The surface that the nanobody covered on its target, a tail assembly chaperone from metagenomes, was mostly helical. It mixed exposed hydrophobic side chains with charged ones and extended onto nearby strands and loops. Nothing here was measured: the structures were modelled, and every effect on binding was judged by a calculation on the interface.

Target sequence: MRKIKIEKWKSKVPKYDEGKIVGTEDKDEDLLIAFNVLIANKKPEEMPRGLDKFRTFGRLSKAFEKADETGFLELEEADYKFLKDSIEKDVPASWGMNANIMKAMEEFLDAKAEE

Starting nanobody: QVQLVESGGGLVQAGDSLRLSCAASGLTSSLKARGWFRQAPGREREFVASILWKKGSTYGTDSVKGRFAISRDNAKNTMYLQMNSLKPEDTAVYYCAADQFILLTQGALYWGQGTQVTVSS

Predicted starting complex, target first:
């Protein structure tokens, strides 16, 4: 089991009304958002299939929902390895210039196994 | 059984805006995430944006951040993709998708048939 603290940062995003920008608003961003984007872009051959899909995404979905409440992402070793592999292989080049995402990913990679 | 139907695609010029809709019907109460993917000719399908249905949290890929906004109308069981400042590289078939997990992926359980968006230079 690995436990990762989820820290939020603020981004300013456009506020739209009928296709027109009417201002800006703050949006909370965090590592969970980054993982949602990263996993959504995985190629099909890199994804779990059949029963493994339901088991892996079932655990991940519960862990992400709990992290929204507790501030901590708690992962079994198999799920931590799945997310770690995604970071190591699939991170978009644009993320290398985002200090908040990079810090969050380094902290994820530094997480220690717990019992 | 869930059905997803996209609408709102078309031919527009660079710099224009366009709004896509995805109406859901059937047993939709189990759906936790819904979103948009797109596929340009000769390219693999890619993620665009998603929304967690109950909470309303949204996620989007970097290439469309600040230009596209995903939203929902729970009463109409419909999600929207507002696409602003369109570029020729946004030309693709846009698919709506939905799943029972909060992680929306290329392996989502439900897909629409797609709607064509063409952005001319």
């Amino acid at each position: 089991m690995r436990k990762i603290k989820i820290e939020k940062w603020k981004s300013k995003v456009p506020k739209y009304d009928e296709g027109k920008i009417v201002g800006t608003e703050d949006k909370d961003e965090d590592l969970l958002i980054a993982f949602n984007v990263l996993i959504a872009n995985k190629k099909p051959e890199e994804m779990p299939r059949g029963l493994d899909k339901f088991r892996t995404f079932g655990r991940l979905s519960k862990a992400f929902e709990k992290a929204d409440e507790t501030g901590f992402l708690e992962l079994e070793e198999a799920d931590y390895k799945f997310l770690k592999d995604s970071i190591e292989k699939d991170v978009p080049a644009s993320w290398g210039m985002n200090a908040n995402i990079m810090k969050a990913m380094e902290e994820f990679l530094d997480a220690k196994a717990e019992e | 059984q869930v059905q997803l139907v996209e609408s709102g695609g078309g031919l527009v010029q660079a710099g224009d805006s366009l709004r896509l809709s995805c109406a859901a019907s059937g047993l939709t109460s189990s759906l936790k995430a819904r979103g948009w993917f797109r596929q340009a000719p000769g390219r693999e399908r890619e993620f665009v944006a998603s929304i967690l249905w109950k909470k309303g949290s949204t996620y989007g890929t970097d290439s469309v951040k600040g230009r596209f906004a995903i939203s929902r109308d729970n009463a109409k069981n419909t999600m929207y993709l507002q696409m602003n400042s369109l570029k020729p590289e946004d030309t693709a078939v846009y698919y709506c998708a939905a799943d029972q997990f909060i992680l929306l992926t290329q392996g989502a359980l439900y897909w629409g048939q797609g709607t064509q968006v063409t952005v001319s230079s």

Residues are numbered sequentially along each chain, without an antibody numbering scheme. In the starting model, the binder's CDR3 loop lay across the target helices bearing N36 to P44 and K53 to E65. CDR2 reached target K27, I33, N36 and D68, while CDR1 and the framework added further contacts. Each variant made one replacement in the template, meaning the best design so far, and was compared with it.

The first variant, D99->S in CDR3, was predicted to weaken binding. Neither aspartate nor serine held a steady contact with the target. Elsewhere, binder A108 settled against target F54, and the backbone of binder T58 lost its hydrogen bond to target K27. The aspartate may have helped to shape the loop, although the contacts did not establish this. It was retained.

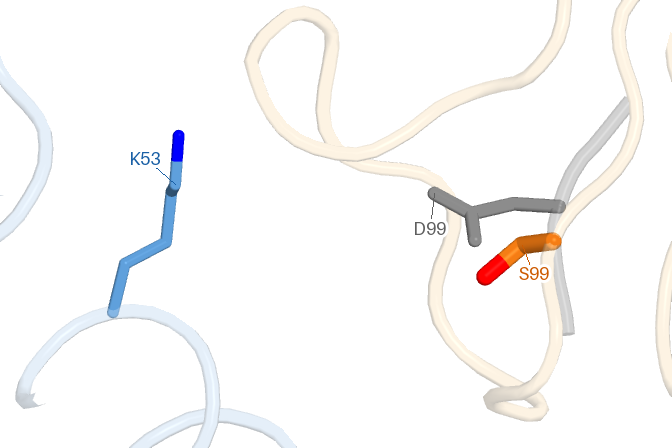
D99->S is shown near target K53, with the old side chain gray, the new one orange and target residues blue. Each close-up shows one of several predicted models, with close polar atoms joined by dashes; a bond that most other predictions lack is treated as absent in the text.

With L109->M, later in CDR3, predicted affinity held steady. Methionine rested against target F54 as leucine had, and binder A69 picked up a contact with target Y16. The two side chains are similar in size and both hydrophobic, which probably made them interchangeable here. The template kept leucine.

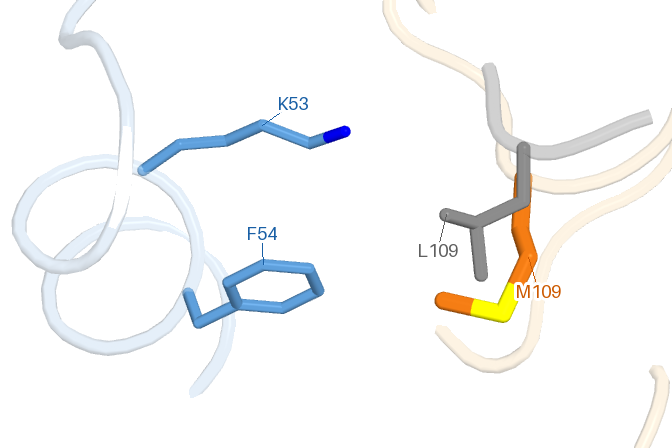
L109->M is shown with target K53 and F54.

Q100->N in CDR3 also left predicted affinity about where it was. Glutamine had only grazed target F54, and the shorter asparagine made no lasting contact, so there was apparently little to lose. In the framework, binder F47 traded a backbone hydrogen bond to target N41 for a packing contact. The replacement was not adopted.

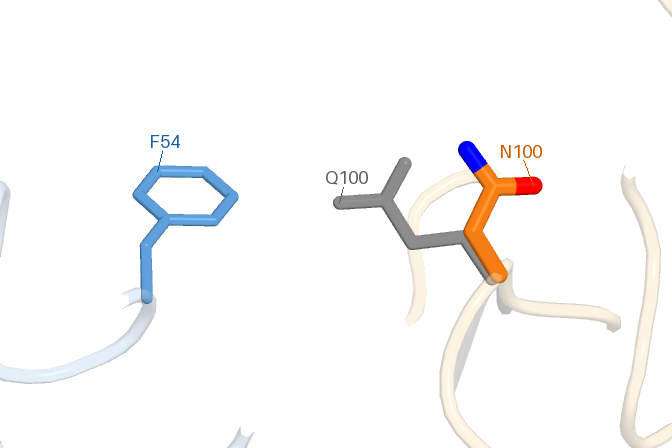
Q100->N is shown beside target F54.

Predicted affinity fell sharply with L104->W in CDR3. Leucine had only brushed target A40, whereas tryptophan pressed against target A40, M47, K53 and F57 and hydrogen-bonded to the backbone of K42. Its neighbor, binder L103, lost contact with target N36. The bulky ring may have wedged the loop out of its preferred fit, a reminder that touching more of the target need not help. Leucine stayed.

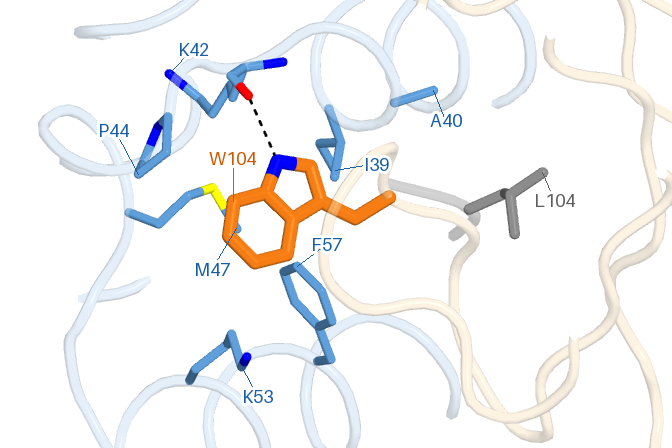
L104->W is shown among target I39, A40, K42, P44, M47, K53 and F57.

The CDR3 replacement F101->Y made no appreciable difference to predicted binding. Both rings lay against target F54, F57, G58 and S61. Glycine has no side chain, so G58 plausibly left room for a flat ring on the helix surface. Tyrosine's added hydroxyl found no hydrogen-bond partner on the target, and the template was unchanged.

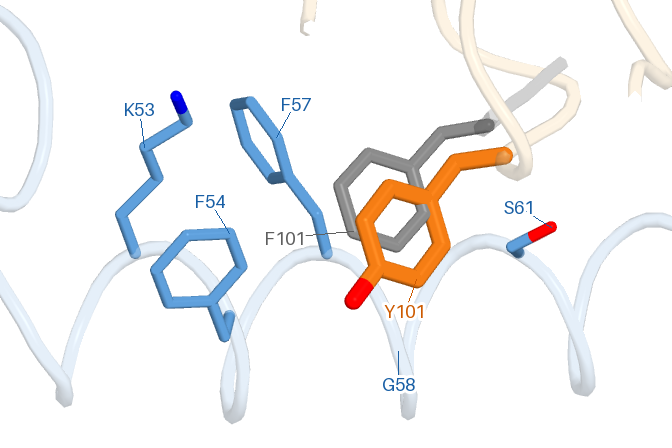
F101->Y is shown with target K53, F54, F57, G58 and S61.

In CDR2, T58->E was predicted to strengthen binding. Threonine had held target K27, a strand residue, through a backbone hydrogen bond. Glutamate instead lay along the lysine and formed a salt bridge with it. A longer, negatively charged side chain suits an exposed lysine, and this pairing was the likely source of the gain. Nearby, binder Y59 took over the contact with target V37 from binder F47, which also lost its hydrogen bond to N41. This variant became the template.

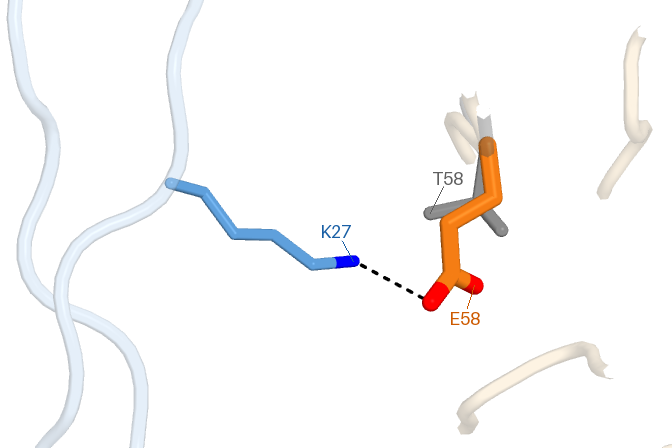
T58->E is shown next to target K27.

On the new template, F101->H lowered predicted affinity. Histidine touched and hydrogen-bonded to target S61 but gave up phenylalanine's contacts with F54, F57 and G58. The backbones of binder I102 and G107 also lost their hydrogen bonds to target S61 and K53, respectively. A smaller, more polar ring seemed a poor cover for this hydrophobic patch, so phenylalanine remained.

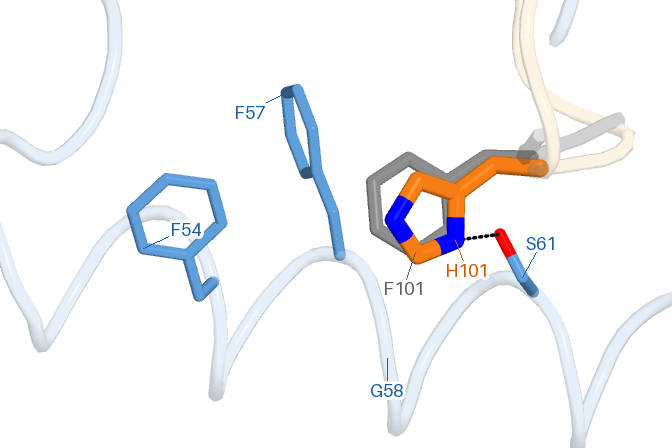
F101->H is shown with target F54, F57, G58 and S61.

Next along CDR3, I102->S left predicted binding essentially unchanged. Isoleucine had leaned on target S61, F64 and E65, with a backbone hydrogen bond to S61. Serine kept that bond and the contact with E65, lost F64, and added hydrogen bonds to S61 and E65. The polar gains may have offset the lost hydrophobic contact, suggesting that the site could use either chemistry. Isoleucine stayed in the template.

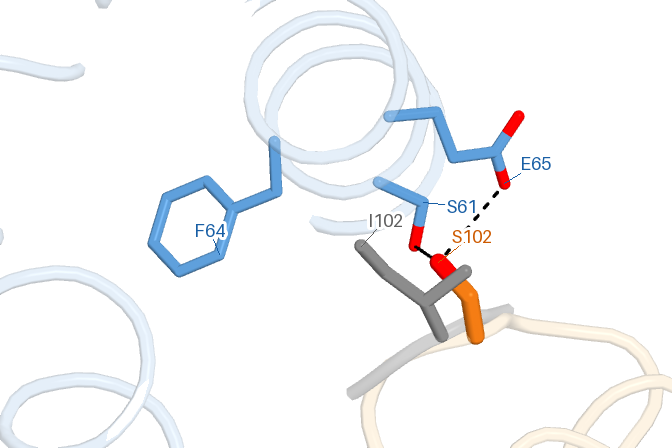
I102->S is shown with target S61, F64 and E65.

G107->Y, also in CDR3, was predicted to weaken binding. Glycine had contributed a backbone hydrogen bond to target K53, which tyrosine preserved while spreading over target P44, M47 and K53. Meanwhile, binder T105 lost target I39 and binder Q106 lost P44. The ring may partly have displaced its neighbors, but the contacts alone did not account for the fall. Glycine was kept.

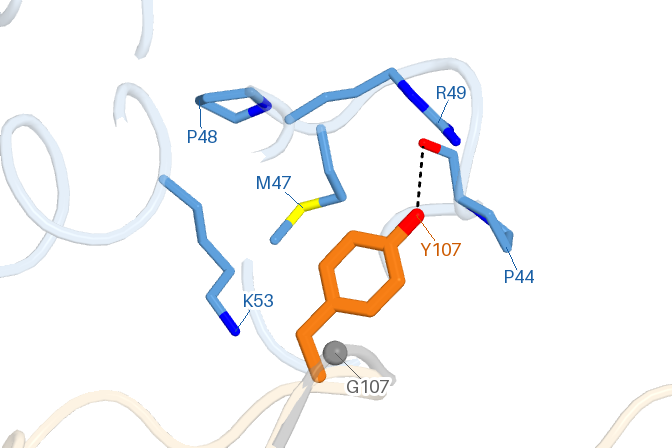
G107->Y is shown with target P44, M47, P48, R49 and K53.

Predicted affinity neither rose nor fell noticeably with Y59->W in CDR2. In the template, tyrosine sat against target I33, N36 and V37 and hydrogen-bonded to N36. Tryptophan retained only the packing with I33 and N36, while binder F47 regained its backbone bond to target N41. Either aromatic ring appeared adequate on this helix, and tyrosine was left in place.

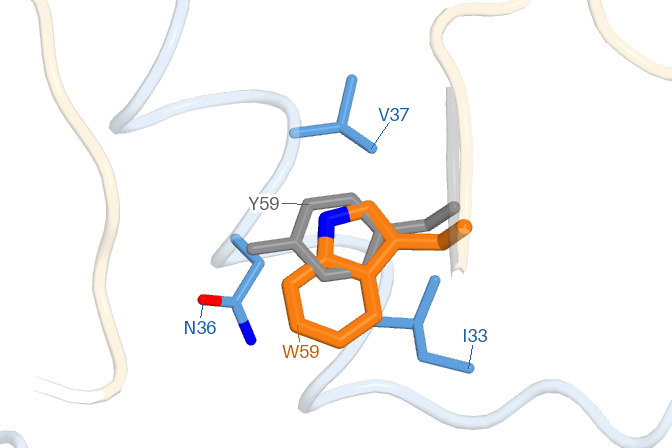
Y59->W is shown against target I33, N36 and V37.

Introducing a charge into CDR3 with L109->E had no clear effect on predicted affinity. In this template leucine only skimmed target K53, and glutamate only skimmed F54, forming no salt bridge with the lysine. Together with the methionine variant, this suggested a peripheral position that asked little of its side chain. The replacement was set aside.

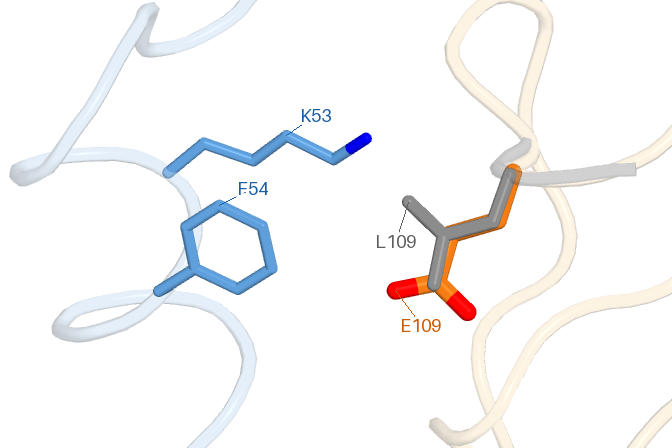
L109->E is shown near target K53 and F54.

Predicted affinity rose with I102->R in CDR3. Like isoleucine, arginine lay against target F64 and E65 and made the backbone hydrogen bond to S61. It also hydrogen-bonded to target N36 and formed a salt bridge with D68. Arginine has a long hydrocarbon stem and a charged tip, so it probably combined the packing of isoleucine with polar contacts beyond serine's reach. Elsewhere, binder T61 gained a hydrogen bond to target N41 and binder D62 met P92, although binder L103 lost target L60 and F64. This variant, carrying both E58 and R102, became the template.

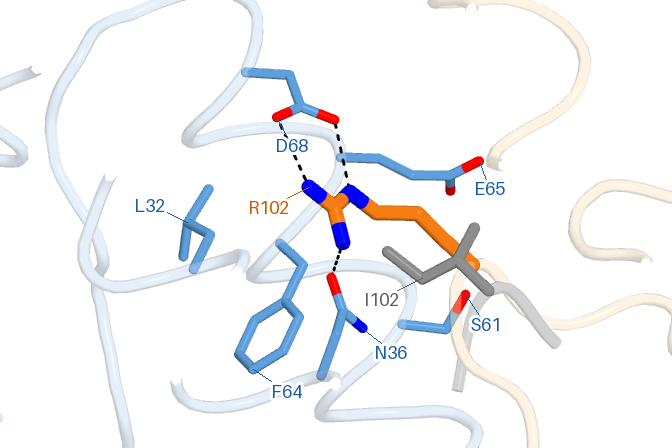
I102->R is shown among target L32, N36, S61, F64, E65 and D68.

Against that template, G107->F was predicted to bind about equally well. Glycine now made only glancing contact with target M47 and K53. Phenylalanine covered both of them and P44, while binder F101 lost its contact with target F54, perhaps cancelling the benefit. Because the tyrosine variant had been built on a different template, its poorer prediction could not be blamed on the hydroxyl alone. Glycine again stayed.

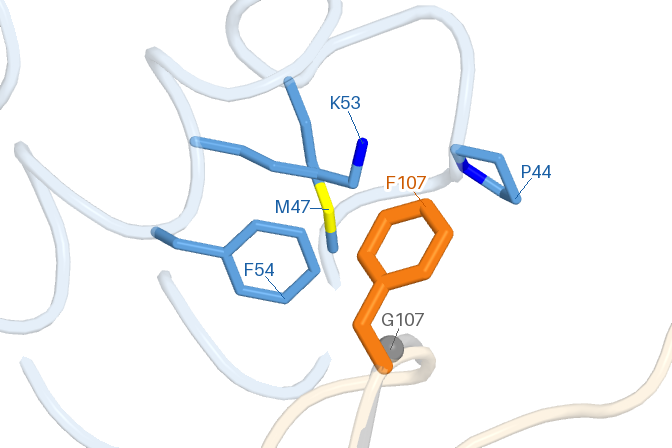
G107->F is shown with target P44, M47, K53 and F54.

Enlarging a CDR3 ring with F101->W did not shift predicted affinity appreciably. Tryptophan preserved phenylalanine's contacts with target F54, F57, G58 and S61 and extended to K53. The patch thus seemed to accept any of the large aromatic side chains without rewarding extra size. Phenylalanine was retained.

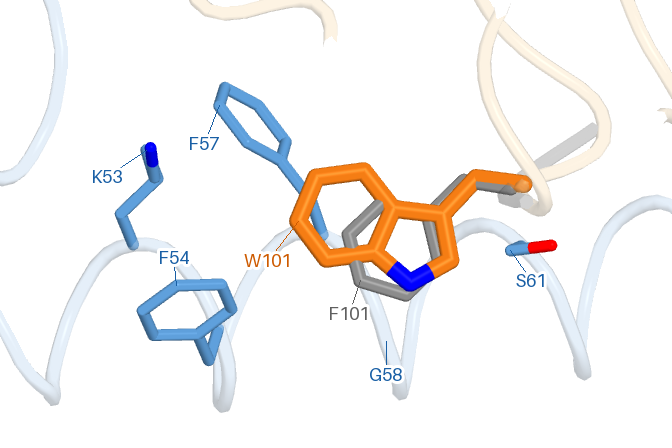
F101->W is shown with target K53, F54, F57, G58 and S61.

R102->P in CDR3 was predicted to weaken binding greatly. Proline merely rested on target S61. Gone were arginine's salt bridge with D68, its hydrogen bonds to N36 and S61, and its packing with F64 and E65. Proline lacks a backbone amide hydrogen and restricts the shape of a loop, which may explain why the backbone bond to S61, shared by isoleucine, serine and arginine, disappeared. The template kept arginine.

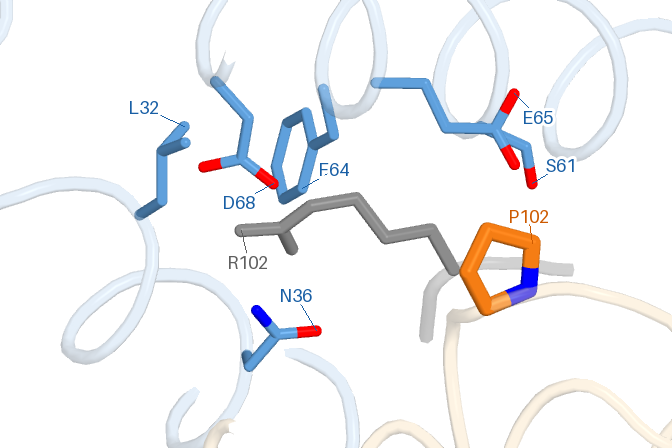
R102->P is shown among target L32, N36, S61, F64, E65 and D68.

With Q100->R in CDR3, predicted binding was much the same as the template's. Neither glutamine nor arginine engaged the target steadily. Unlike the arginine at binder position 102, this one found no partner, which likely explained its lack of effect. It was not carried forward.

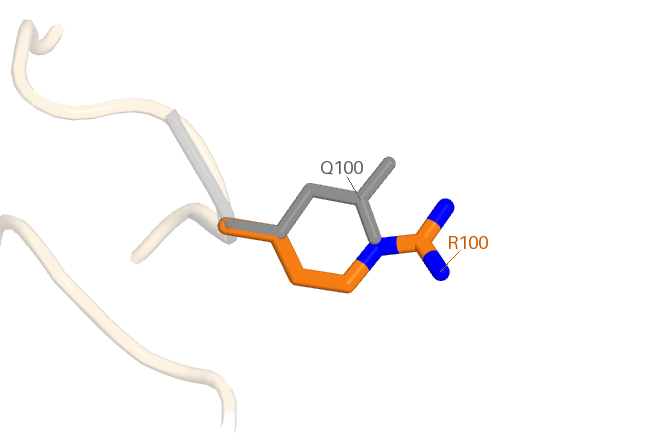
Q100->R is shown with no target residue close enough to be drawn.

The best design overall carried T58->E and I102->R. Its predicted affinity was far higher than that of the starting nanobody, and its interface was modelled with confidence.

Final nanobody: QVQLVESGGGLVQAGDSLRLSCAASGLTSSLKARGWFRQAPGREREFVASILWKKGSEYGTDSVKGRFAISRDNAKNTMYLQMNSLKPEDTAVYYCAADQFRLLTQGALYWGQGTQVTVSS

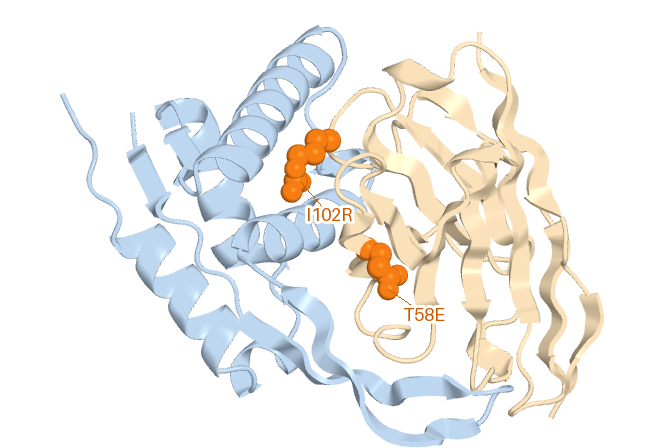
The whole final complex is shown with the target pale blue, the binder pale orange and the side chains that differ from the start as orange spheres.

For this target, the predictions favored a large aromatic at binder position 101, over target F54, F57 and G58, and an aromatic at binder 59, against target I33 and N36. They favored glutamate at binder 58, paired with target K27, and arginine at binder 102, reaching target N36 and D68 while keeping the backbone bond to S61. The final model also had binder L103 and T105 on the hydrophobic surface around target I39, M47 and F57, and salt bridges from binder K32, K55 and K65 to target E65, D68 and E29, respectively, though these positions were never varied. Binder positions 100 and 109 tolerated the replacements tried, and rings at 107 brought no predicted gain. The predictions argued against serine at binder 99, histidine at 101 and tyrosine at 107, and most strongly against proline at 102 and tryptophan at 104.